# Shaping a minibinder against a cysteine dioxygenase family protein

The target is a cysteine dioxygenase family protein from Pseudonocardiales.

Target sequence: MRLAAHPEWWRPLVDYRTDTRWYRLLERAEQHEVWLLSWLPGQGTDLHDHGPASGAFAIAAGTLTERVVAAKPGGSPVEVTRALAAGRCRAFGPHYVHQVTNTGAVPAVSVHVYTPGLTMMNRYRVEPGELRHAAAERAGVDW

The site combines a β-sheet face with neighbouring loops and a helical stretch near the N-terminus. The binder is a helical protein of 89 residues.

Starting binder: MSKKKEIMTLITAYFFLFIILNAFGNDDDDDEALKNFSKEDLERMLKAVEDHLEFAEKNPDGDKKLVKENKEVGKKAQKYLKKKIKKKQ

Modelled complex:
Amino acid sequence: MRLAAHPEWWRPLVDYRTDTRWYRLLERAEQHEVWLLSWLPGQGTDLHDHGPASGAFAIAAGTLTERVVAAKPGGSPVEVTRALAAGRCRAFGPHYVHQVTNTGAVPAVSVHVYTPGLTMMNRYRVEPGELRHAAAERAGVDW
Amino acid sequence: MSKKKEIMTLITAYFFLFIILNAFGNDDDDDEALKNFSKEDLERMLKAVEDHLEFAEKNPDGDKKLVKENKEVGKKAQKYLKKKIKKKQ
Repeated sequence: MRLAAHPEWWRPLVDYRTDTRWYRLLERAEQHEVWLLSWLPGQGTDLHDHGPASGAFAIAAGTLTERVVAAKPGGSPVEVTRALAAGRCRAFGPHYVHQVTNTGAVPAVSVHVYTPGLTMMNRYRVEPGELRHAAAERAGVDW
Repeated sequence: MSKKKEIMTLITAYFFLFIILNAFGNDDDDDEALKNFSKEDLERMLKAVEDHLEFAEKNPDGDKKLVKENKEVGKKAQKYLKKKIKKKQ
């Protein structure tokens, strides 16, 4: 059973924006959130984490490129980049730093779960020898 | 609850249940990401799975395929989460 096999369930819920990524909160429960996102070609995130939240996401349509970055004491950050086609899922725990971009030529759609819920995000930059914290953003203030 | 809200709730529940099963219930249970989930994370997810299953069972007059999928995926996710929680101590 796959999200991609049932576009009739998610396609009517999806919209797109040309100026920024489109996102829609589908559920905010006491202990989790579910979000739906769309990504036109070239749209993506900064390098970020979700603070103390754990979560997972699945690709419903298209392909997304995920860049994962982890700090390495005394050395340059370790990076892994992977393409995630429709049907792929990724899970993450607290302080998982990644950047997600639609590097392809067609729109992508993804569904995201956060637990206990998304309260903040940190943004990062990779600089020589370090993964540098650049900003913090808060739910209800910055999105 | 209106019919449109009921369908939206079932669709959202399916997304949640599908992601839980496929992200946490895969045979690749040695994933470092899975090791980072606390027992509390797993218990929160199990409660959510059980709430979604209950909703699907109480709303059998919705889209029959969507209700069936919610039940099938939800029961698998529930079984897997209970197993993982027992391992966490």

No design here has been made or assayed, so every structure and outcome is computed. Replacements are always in the binder, and the residues they touch belong to the target. Each mutant is built from and compared with the working design, the best so far.

## Mutant 1

Q: Phe37, in a loop, rests on target Ser54, Ala91 and Phe92, and Met45 on Thr115. Is Phe37Asp/Met45Tyr predicted to be better, worse or a tie?

A: Far worse. The mutant finds no reliable binding position. Aspartate probably cannot replace a ring against this largely nonpolar patch, though the bulky tyrosine may also contribute.

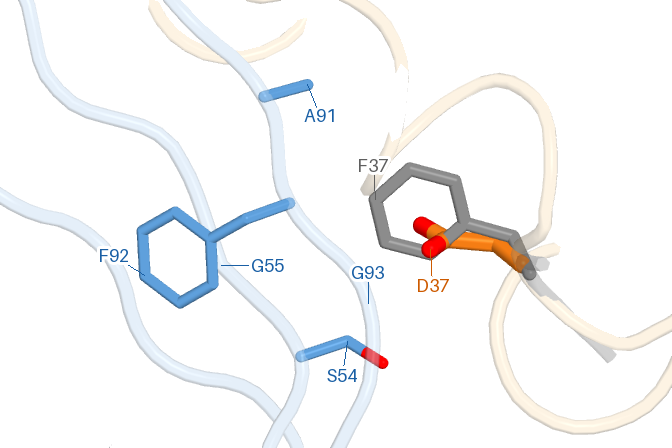
Phe37Asp, overlaid on the earlier pose, near target Ser54, Ala91 and Phe92, with the old side chain gray, the new orange and the target blue. These views use one predicted model apiece and draw its polar contacts as dashes; the text goes by what most predictions agree on, which may be fewer bonds.

## Mutant 2

Q: Asn22 touches target Cys89, Asn36 grazes Gly93 and Pro94, and His52 hydrogen-bonds to Glu27. Does Asn22Phe/Asn36Asp/His52Asn make the modelled complex less stable?

A: Yes, much less stable. Phe22 only brushes Met1 and Cys89, Asp36 has no lasting contact, and Asn52 loses the hydrogen bond. All three positions loosen, so the cost may be shared.

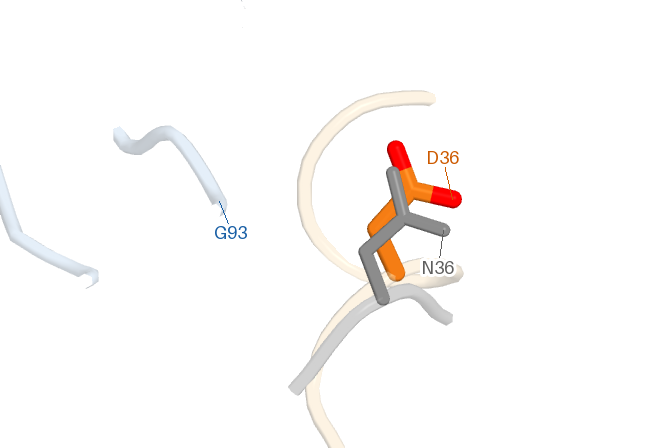
Asn36Asp beside target Gly93.

## Mutant 3

Q: Phe18, in helix 1, lies against target Met1, Arg2 and Leu3, while loop residue Ala33 skims Ala91 and Phe92. Is Phe18Val/Ala33Gly an upgrade for predicted binding?

A: Yes, it is an upgrade. Val18 keeps Arg2 and Leu3, Gly33 lightly touches Arg90 through Gly93, and binder Phe15 gains Leu13. Smaller residues may let the helix and loop settle more comfortably. Both replacements enter the working design.

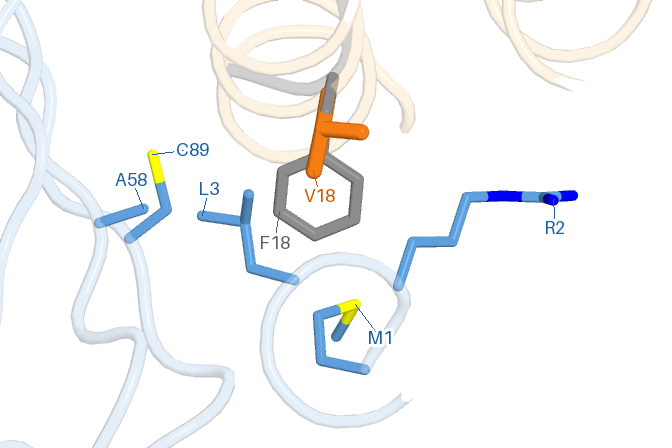
Phe18Val near target Met1, Arg2 and Leu3.

## Mutant 4

Q: Ile11 leans on target Trp9, and Ala23 just reaches Ala56, Cys89 and Ala91. Does Ile11Phe/Ala23Lys weaken or strengthen the predicted grip?

A: It weakens it greatly, leaving no dependable placement. Lysine may bring an unpaired charge among small, uncharged target residues, or Phe11 may crowd Trp9.

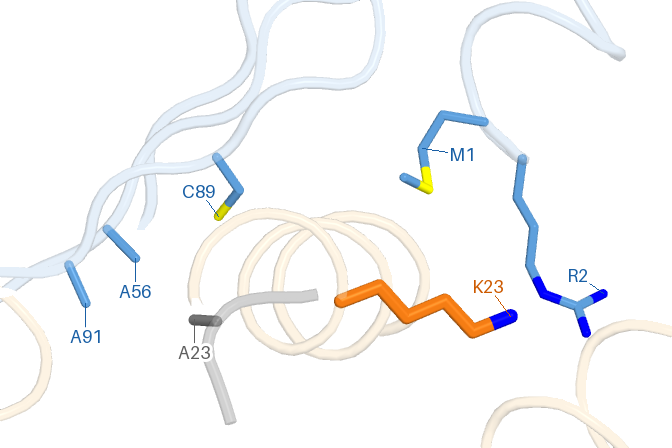
Ala23Lys, overlaid on the earlier pose, near target Ala56, Cys89 and Ala91.

## Mutant 5

Q: Ile19 covers target Ala56, Ala58, Val111 and Val113. Asn36 grazes Gly93 and Pro94, and Asp41 touches Thr115 and hydrogen-bonds to Ser54. How does Ile19Thr/Asn36Gly/Asp41Glu bind in the model?

A: More weakly than the working design. Thr19 gains Phe57 but loses Val111, Gly36 only brushes Pro94, and Glu41 keeps the hydrogen bond while shifting to Pro94. Threonine's hydroxyl plausibly suits this greasy patch poorly.

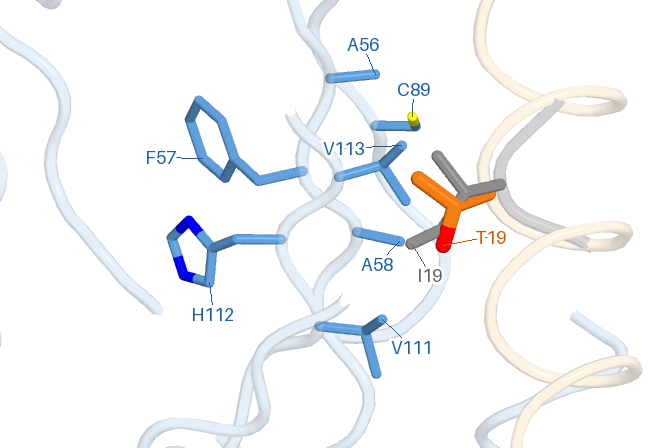
Ile19Thr against target Ala56, Phe57, Ala58, Val111 and Val113.

## Mutant 6

Q: Phe16 sits on target His32, Val34 and Val113, while Glu72 has no regular partner. Would one expect Phe16Leu/Glu72Ala to bind less well?

A: No, comparable binding is expected. Leu16 reaches the same residues and Ala72 stays off the target, suggesting that nonpolar bulk at 16 serves without a ring. Neither replacement is kept.

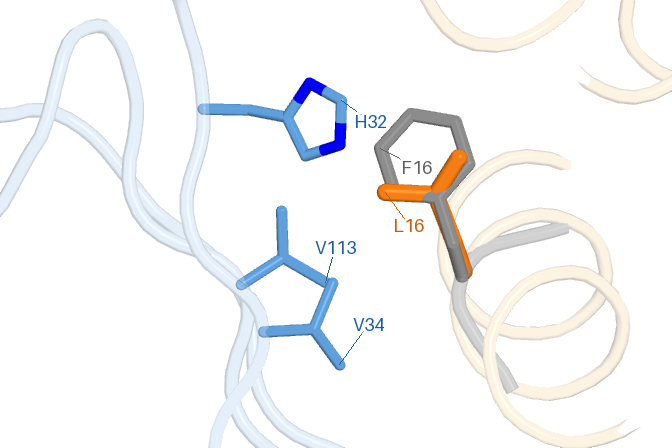
Phe16Leu against target His32, Val34 and Val113.

## Mutant 7

Q: Met8 touches target Leu13, Ala48 skims His32, and Leu53 makes no stable target contact. Is Met8Phe/Ala48Val/Leu53Ile predicted to be better, worse or a tie?

A: Better. Phe8 spans Leu13 and Leu26, Val48 meets Gln31 and His32, and Ile53 remains away from the target. Larger nonpolar side chains probably fill spare room at the edges, outweighing binder Asp41's lost hydrogen bond to Ser54. All three replacements are carried forward.

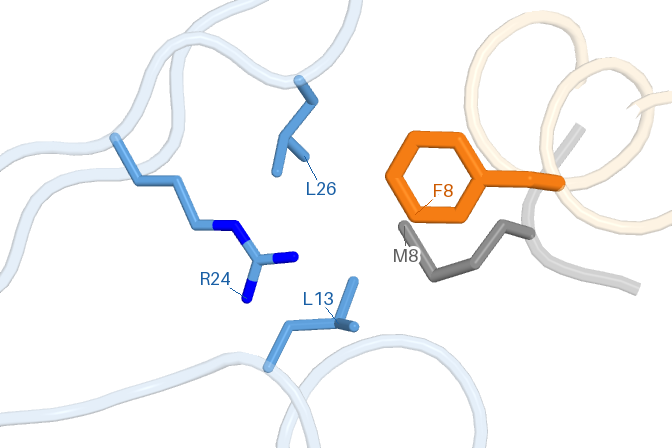
Met8Phe near target Leu13, Arg24 and Leu26.

## Mutant 8

Q: Thr12 contacts target Leu26 and Glu27. Ile19 now touches Leu3, Ala56 through Ala58, Val111 and Val113. Does Thr12Val/Ile19Leu make the computed association less stable?

A: Yes, it becomes less stable. Val12 adds Val34 and Leu19 trades Leu3 for His112, but binder Phe8 loses Leu26 and Phe15 loses Trp9 and Val34. Even these conservative changes seem to disturb how helix 1 sits.

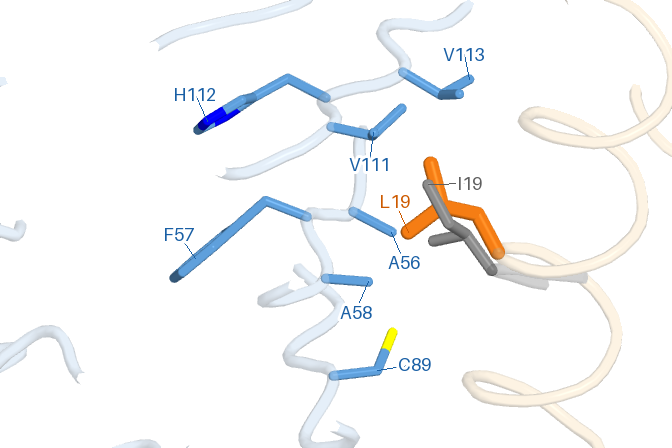
Ile19Leu near target Ala56, Ala58, Val111, His112 and Val113.

## Mutant 9

Q: Ile19 lies on the sheet and target Leu3, Arg44 touches Pro116, and Met45 grazes Ser54 and Thr115. Is Ile19Leu/Arg44Phe/Met45Thr a predicted upgrade?

A: No, it is a large downgrade. Leu19 adds Cys89 and His112 but again loses Leu3. Phe44 spreads over Gln31, Thr115 and Pro116, while Thr45 hardly reaches Thr115. These contacts do not explain so large a drop.

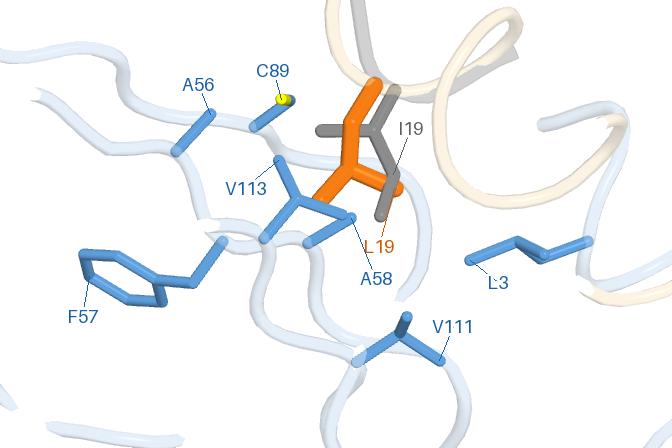
Ile19Leu near target Leu3, Ala56, Cys89, Val111 and Val113.

## Mutant 10

Q: Phe15 nestles among target Leu3, Trp9, Trp10, Leu26, Val34 and Val111. Phe16 covers His32, Val34, Val113 and Thr115. Does Phe15Ile/Phe16Gln weaken or strengthen the modelled grip?

A: It weakens it sharply. Ile15 retains only Val111. Gln16 keeps Val34 and hydrogen-bonds to Glu27 and His32, but those bonds apparently cannot repay the lost hydrophobic burial.

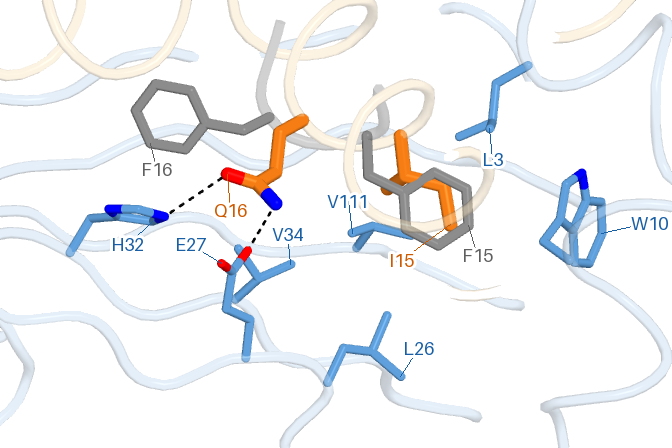
Phe15Ile/Phe16Gln among target Leu3, Trp10, Leu26, Glu27, His32, Val34 and Val111.

## Mutant 11

Q: Tyr14 rests on target Trp9, Glu32 forms salt bridges with Arg82 and Arg90, and Met45 skims Ser54 and Thr115. How does Tyr14Leu/Glu32Arg/Met45Leu bind in the model?

A: About as well as the working design, which stays. Leu14 keeps Trp9 and Leu45 settles on Thr115, while Arg32 loses the salt bridges and merely brushes Val80. Those bridges may be worth little in a loop, or gains elsewhere may offset them.

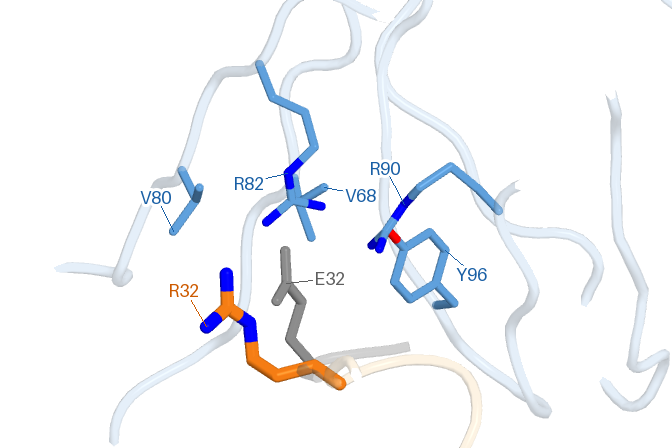
Glu32Arg near target Val80, Arg82 and Arg90.

## Mutant 12

Q: Loop residue Leu34 touches target Ala91, and Val73, in helix 3, has no persistent target contact. Would one expect Leu34Ile/Val73Ala to bind less well?

A: No, similar binding is expected. Ile34 eases off Ala91 and Ala73 picks up Met1, small peripheral changes that may cancel. The working design stays.

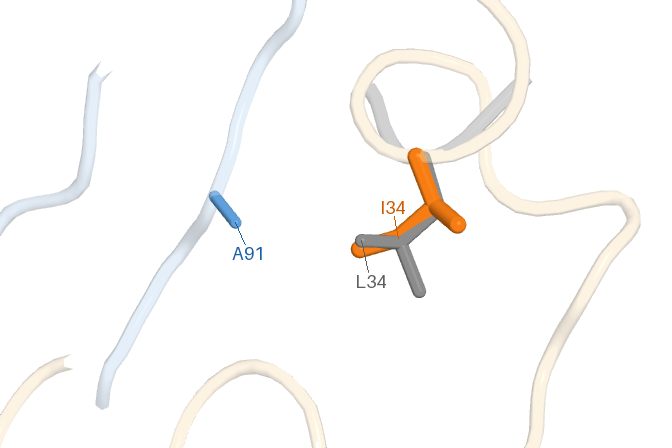
Leu34Ile beside target Ala91.

## Mutant 13

Q: Ile20 lightly touches target Ala56 and Val113, as Met45 does Ser54 and Thr115. Is Ile20Tyr/Met45Leu predicted to be better, worse or a tie?

A: Far worse, with no trustworthy docked arrangement. Met45Leu is tolerated in mutant 11, albeit with different companions, so suspicion falls on Tyr20, whose ring may not fit against the sheet.

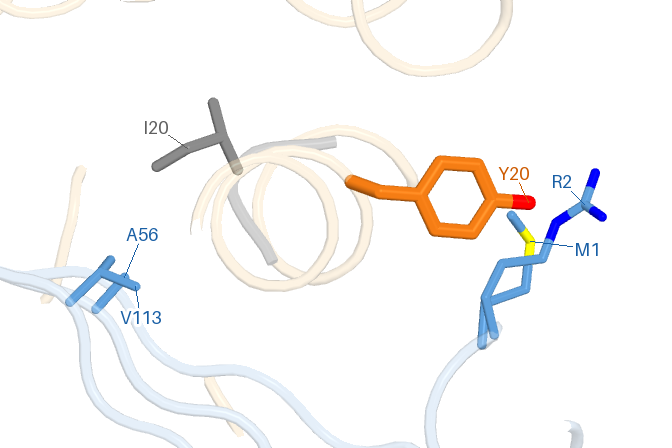
Ile20Tyr, overlaid on the earlier pose, near target Ala56 and Val113.

## Mutant 14

Q: Tyr14 contacts target Trp9, and Asn22 contacts Cys89. Does Tyr14Phe/Asn22Ser make the predicted complex less stable?

A: Yes, it is less stable. Both contacts survive and Phe14 adds His6, but binder Ile19 loses Leu3 and Phe57, and Ala23 loses Ala91. Helix 1 may have shifted. Since leucine at 14 is tolerated, a missing tyrosine hydroxyl is an unlikely explanation.

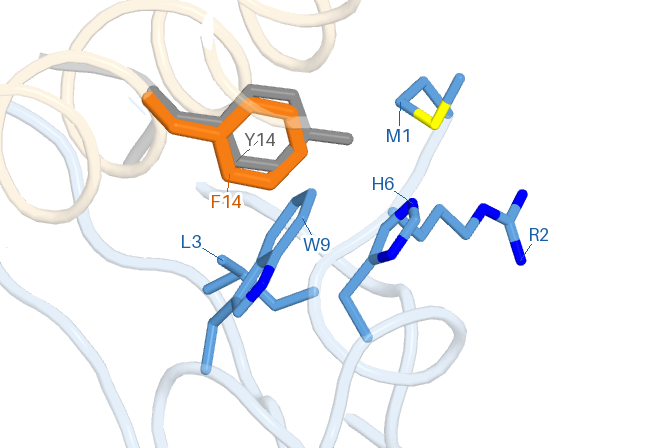
Tyr14Phe near target Leu3, His6 and Trp9.

## Mutant 15

Q: Phe8 bridges target Leu13 and Leu26, and Asp41 lies against Pro94. Is Phe8Glu/Asp41Ala an upgrade for computed binding?

A: No, it is a downgrade. Glu8 has no settled contact, and Ala41 only skims Ser54 and Thr115. A carboxylate is probably a poor partner for two leucines, though shortening residue 41 may also cost something.

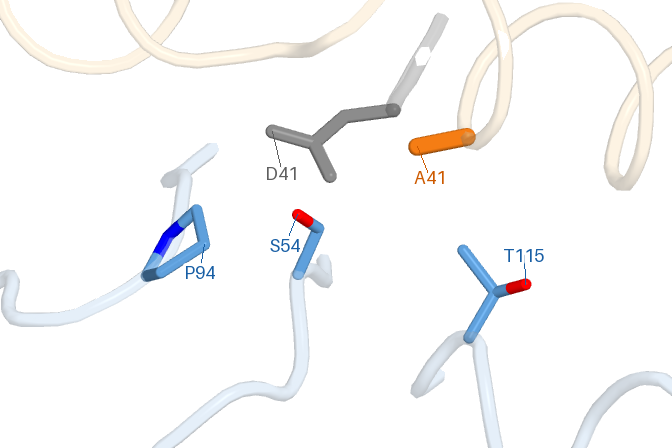
Asp41Ala near target Ser54, Pro94 and Thr115.

## Mutant 16

Q: Tyr14 touches target Trp9, Ala23 touches Ala91, and Asp41 touches Pro94. Does Tyr14Arg/Ala23Phe/Asp41Glu weaken or strengthen the predicted grip?

A: It weakens it. Each keeps its partner, Phe23 adds Cys89 and Glu41 hydrogen-bonds to Ser54, yet binder Phe8 leaves both leucines. Bulk at 23 may lever the other end of helix 1 away.

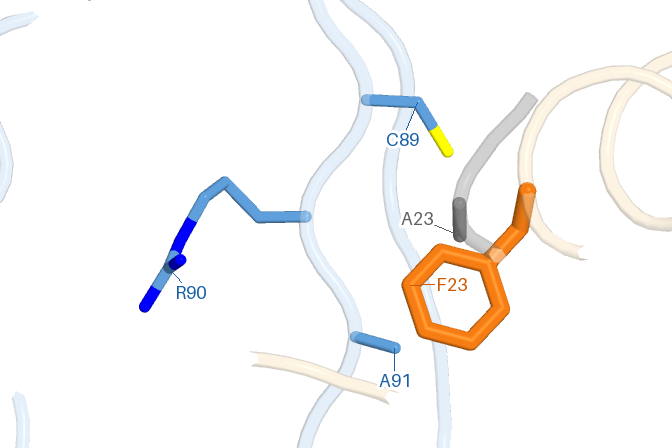
Ala23Phe near target Cys89, Arg90 and Ala91.

## Mutant 17

Q: Asn22 meets target Cys89, Phe24 meets Ala91, and Asp41 meets Pro94. How does Asn22Ile/Phe24Tyr/Asp41Ser bind in the model?

A: Much more weakly than the working design. Ile22 holds Cys89, but Tyr24 and Ser41 lose their footing, and binder Phe15 and Ile19 lose Trp9 and Leu3, respectively. The disturbance seems to spread, with no clear single source.

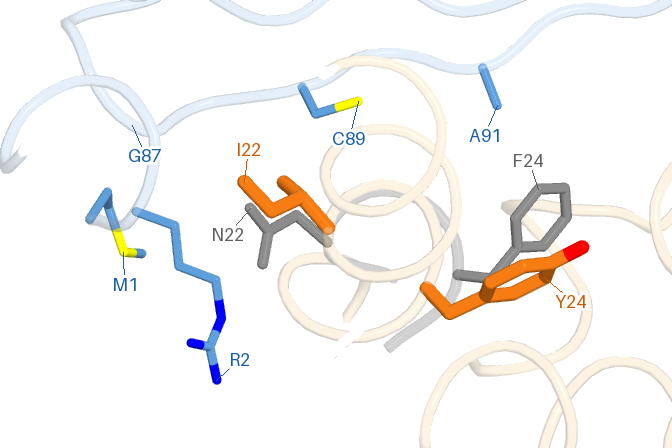
Asn22Ile/Phe24Tyr near target Cys89 and Ala91.

## Mutant 18

Q: Phe15 fills the pocket between the target's helical stretch and sheet, Leu21 grazes Met1, and His52 rests on target His32. Would one expect Phe15His/Leu21Phe/His52Asn to bind less well?

A: Yes, far weaker binding is expected. His15 touches only His6 and Trp9, Phe21 has no lasting contact, and Asn52 just brushes His32. A polar ring likely suits the pocket badly, though His52Asn also appears in the much weaker mutant 2.

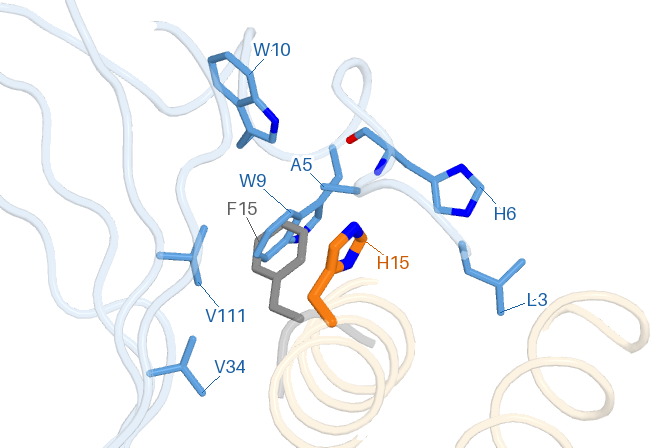
Phe15His near target Leu3, His6, Trp9, Trp10, Val34 and Val111.

## The final design

Mutant 7 is the best overall, carrying Met8Phe/Phe18Val/Ala33Gly/Ala48Val/Leu53Ile relative to the start. It is predicted to bind far better than the starting design, with a confidently modelled interface.

Final binder: MSKKKEIFTLITAYFFLVIILNAFGNDDDDDEGLKNFSKEDLERMLKVVEDHIEFAEKNPDGDKKLVKENKEVGKKAQKYLKKKIKKKQ

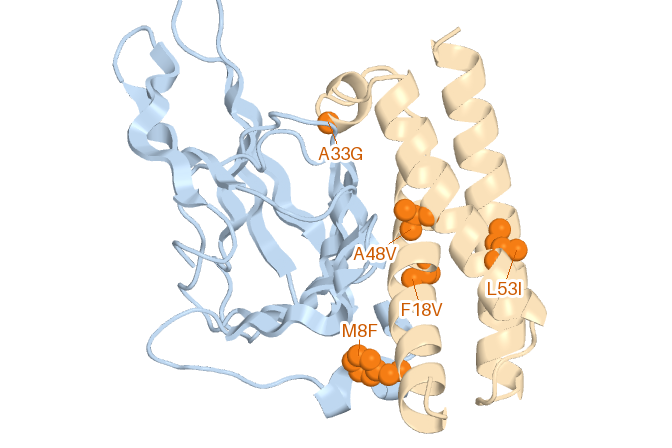
The whole final complex, with the target pale blue, the binder pale orange and side chains that differ from the start as orange spheres.

## What this target wants

The predictions favor a hydrophobic helix 1 laid across the sheet and the target's N-terminal helical stretch. Because replacements come in groups, the preference at any one position is an inference. At the center, they favor phenylalanine at binder position 15, among target Leu3, Trp9, Trp10, Leu26, Val34 and Val111, and isoleucine at 19, over Ala56, Ala58, Val111 and Val113. Position 16 appears to need nonpolar bulk, either phenylalanine or leucine.

Around this core, the favored design has Phe8 on target Leu13 and Leu26, compact Val18 and Ala23, and Val48 and His52 against target His32. In the binder's loop, Gly33 makes a backbone hydrogen bond to target Gly93, and Phe37 covers Ser54, Ala91 and Phe92. The salt bridges from binder Glu32 look less essential.

The predictions disfavor polar or charged residues at 8, 15, 16, 19 and 37, bulky ones at 23, and tyrosine at 20. Every mutant that replaces binder Asn22, Asp41 or His52 also fares worse. New contacts tend not to help when they come with looser packing along helix 1.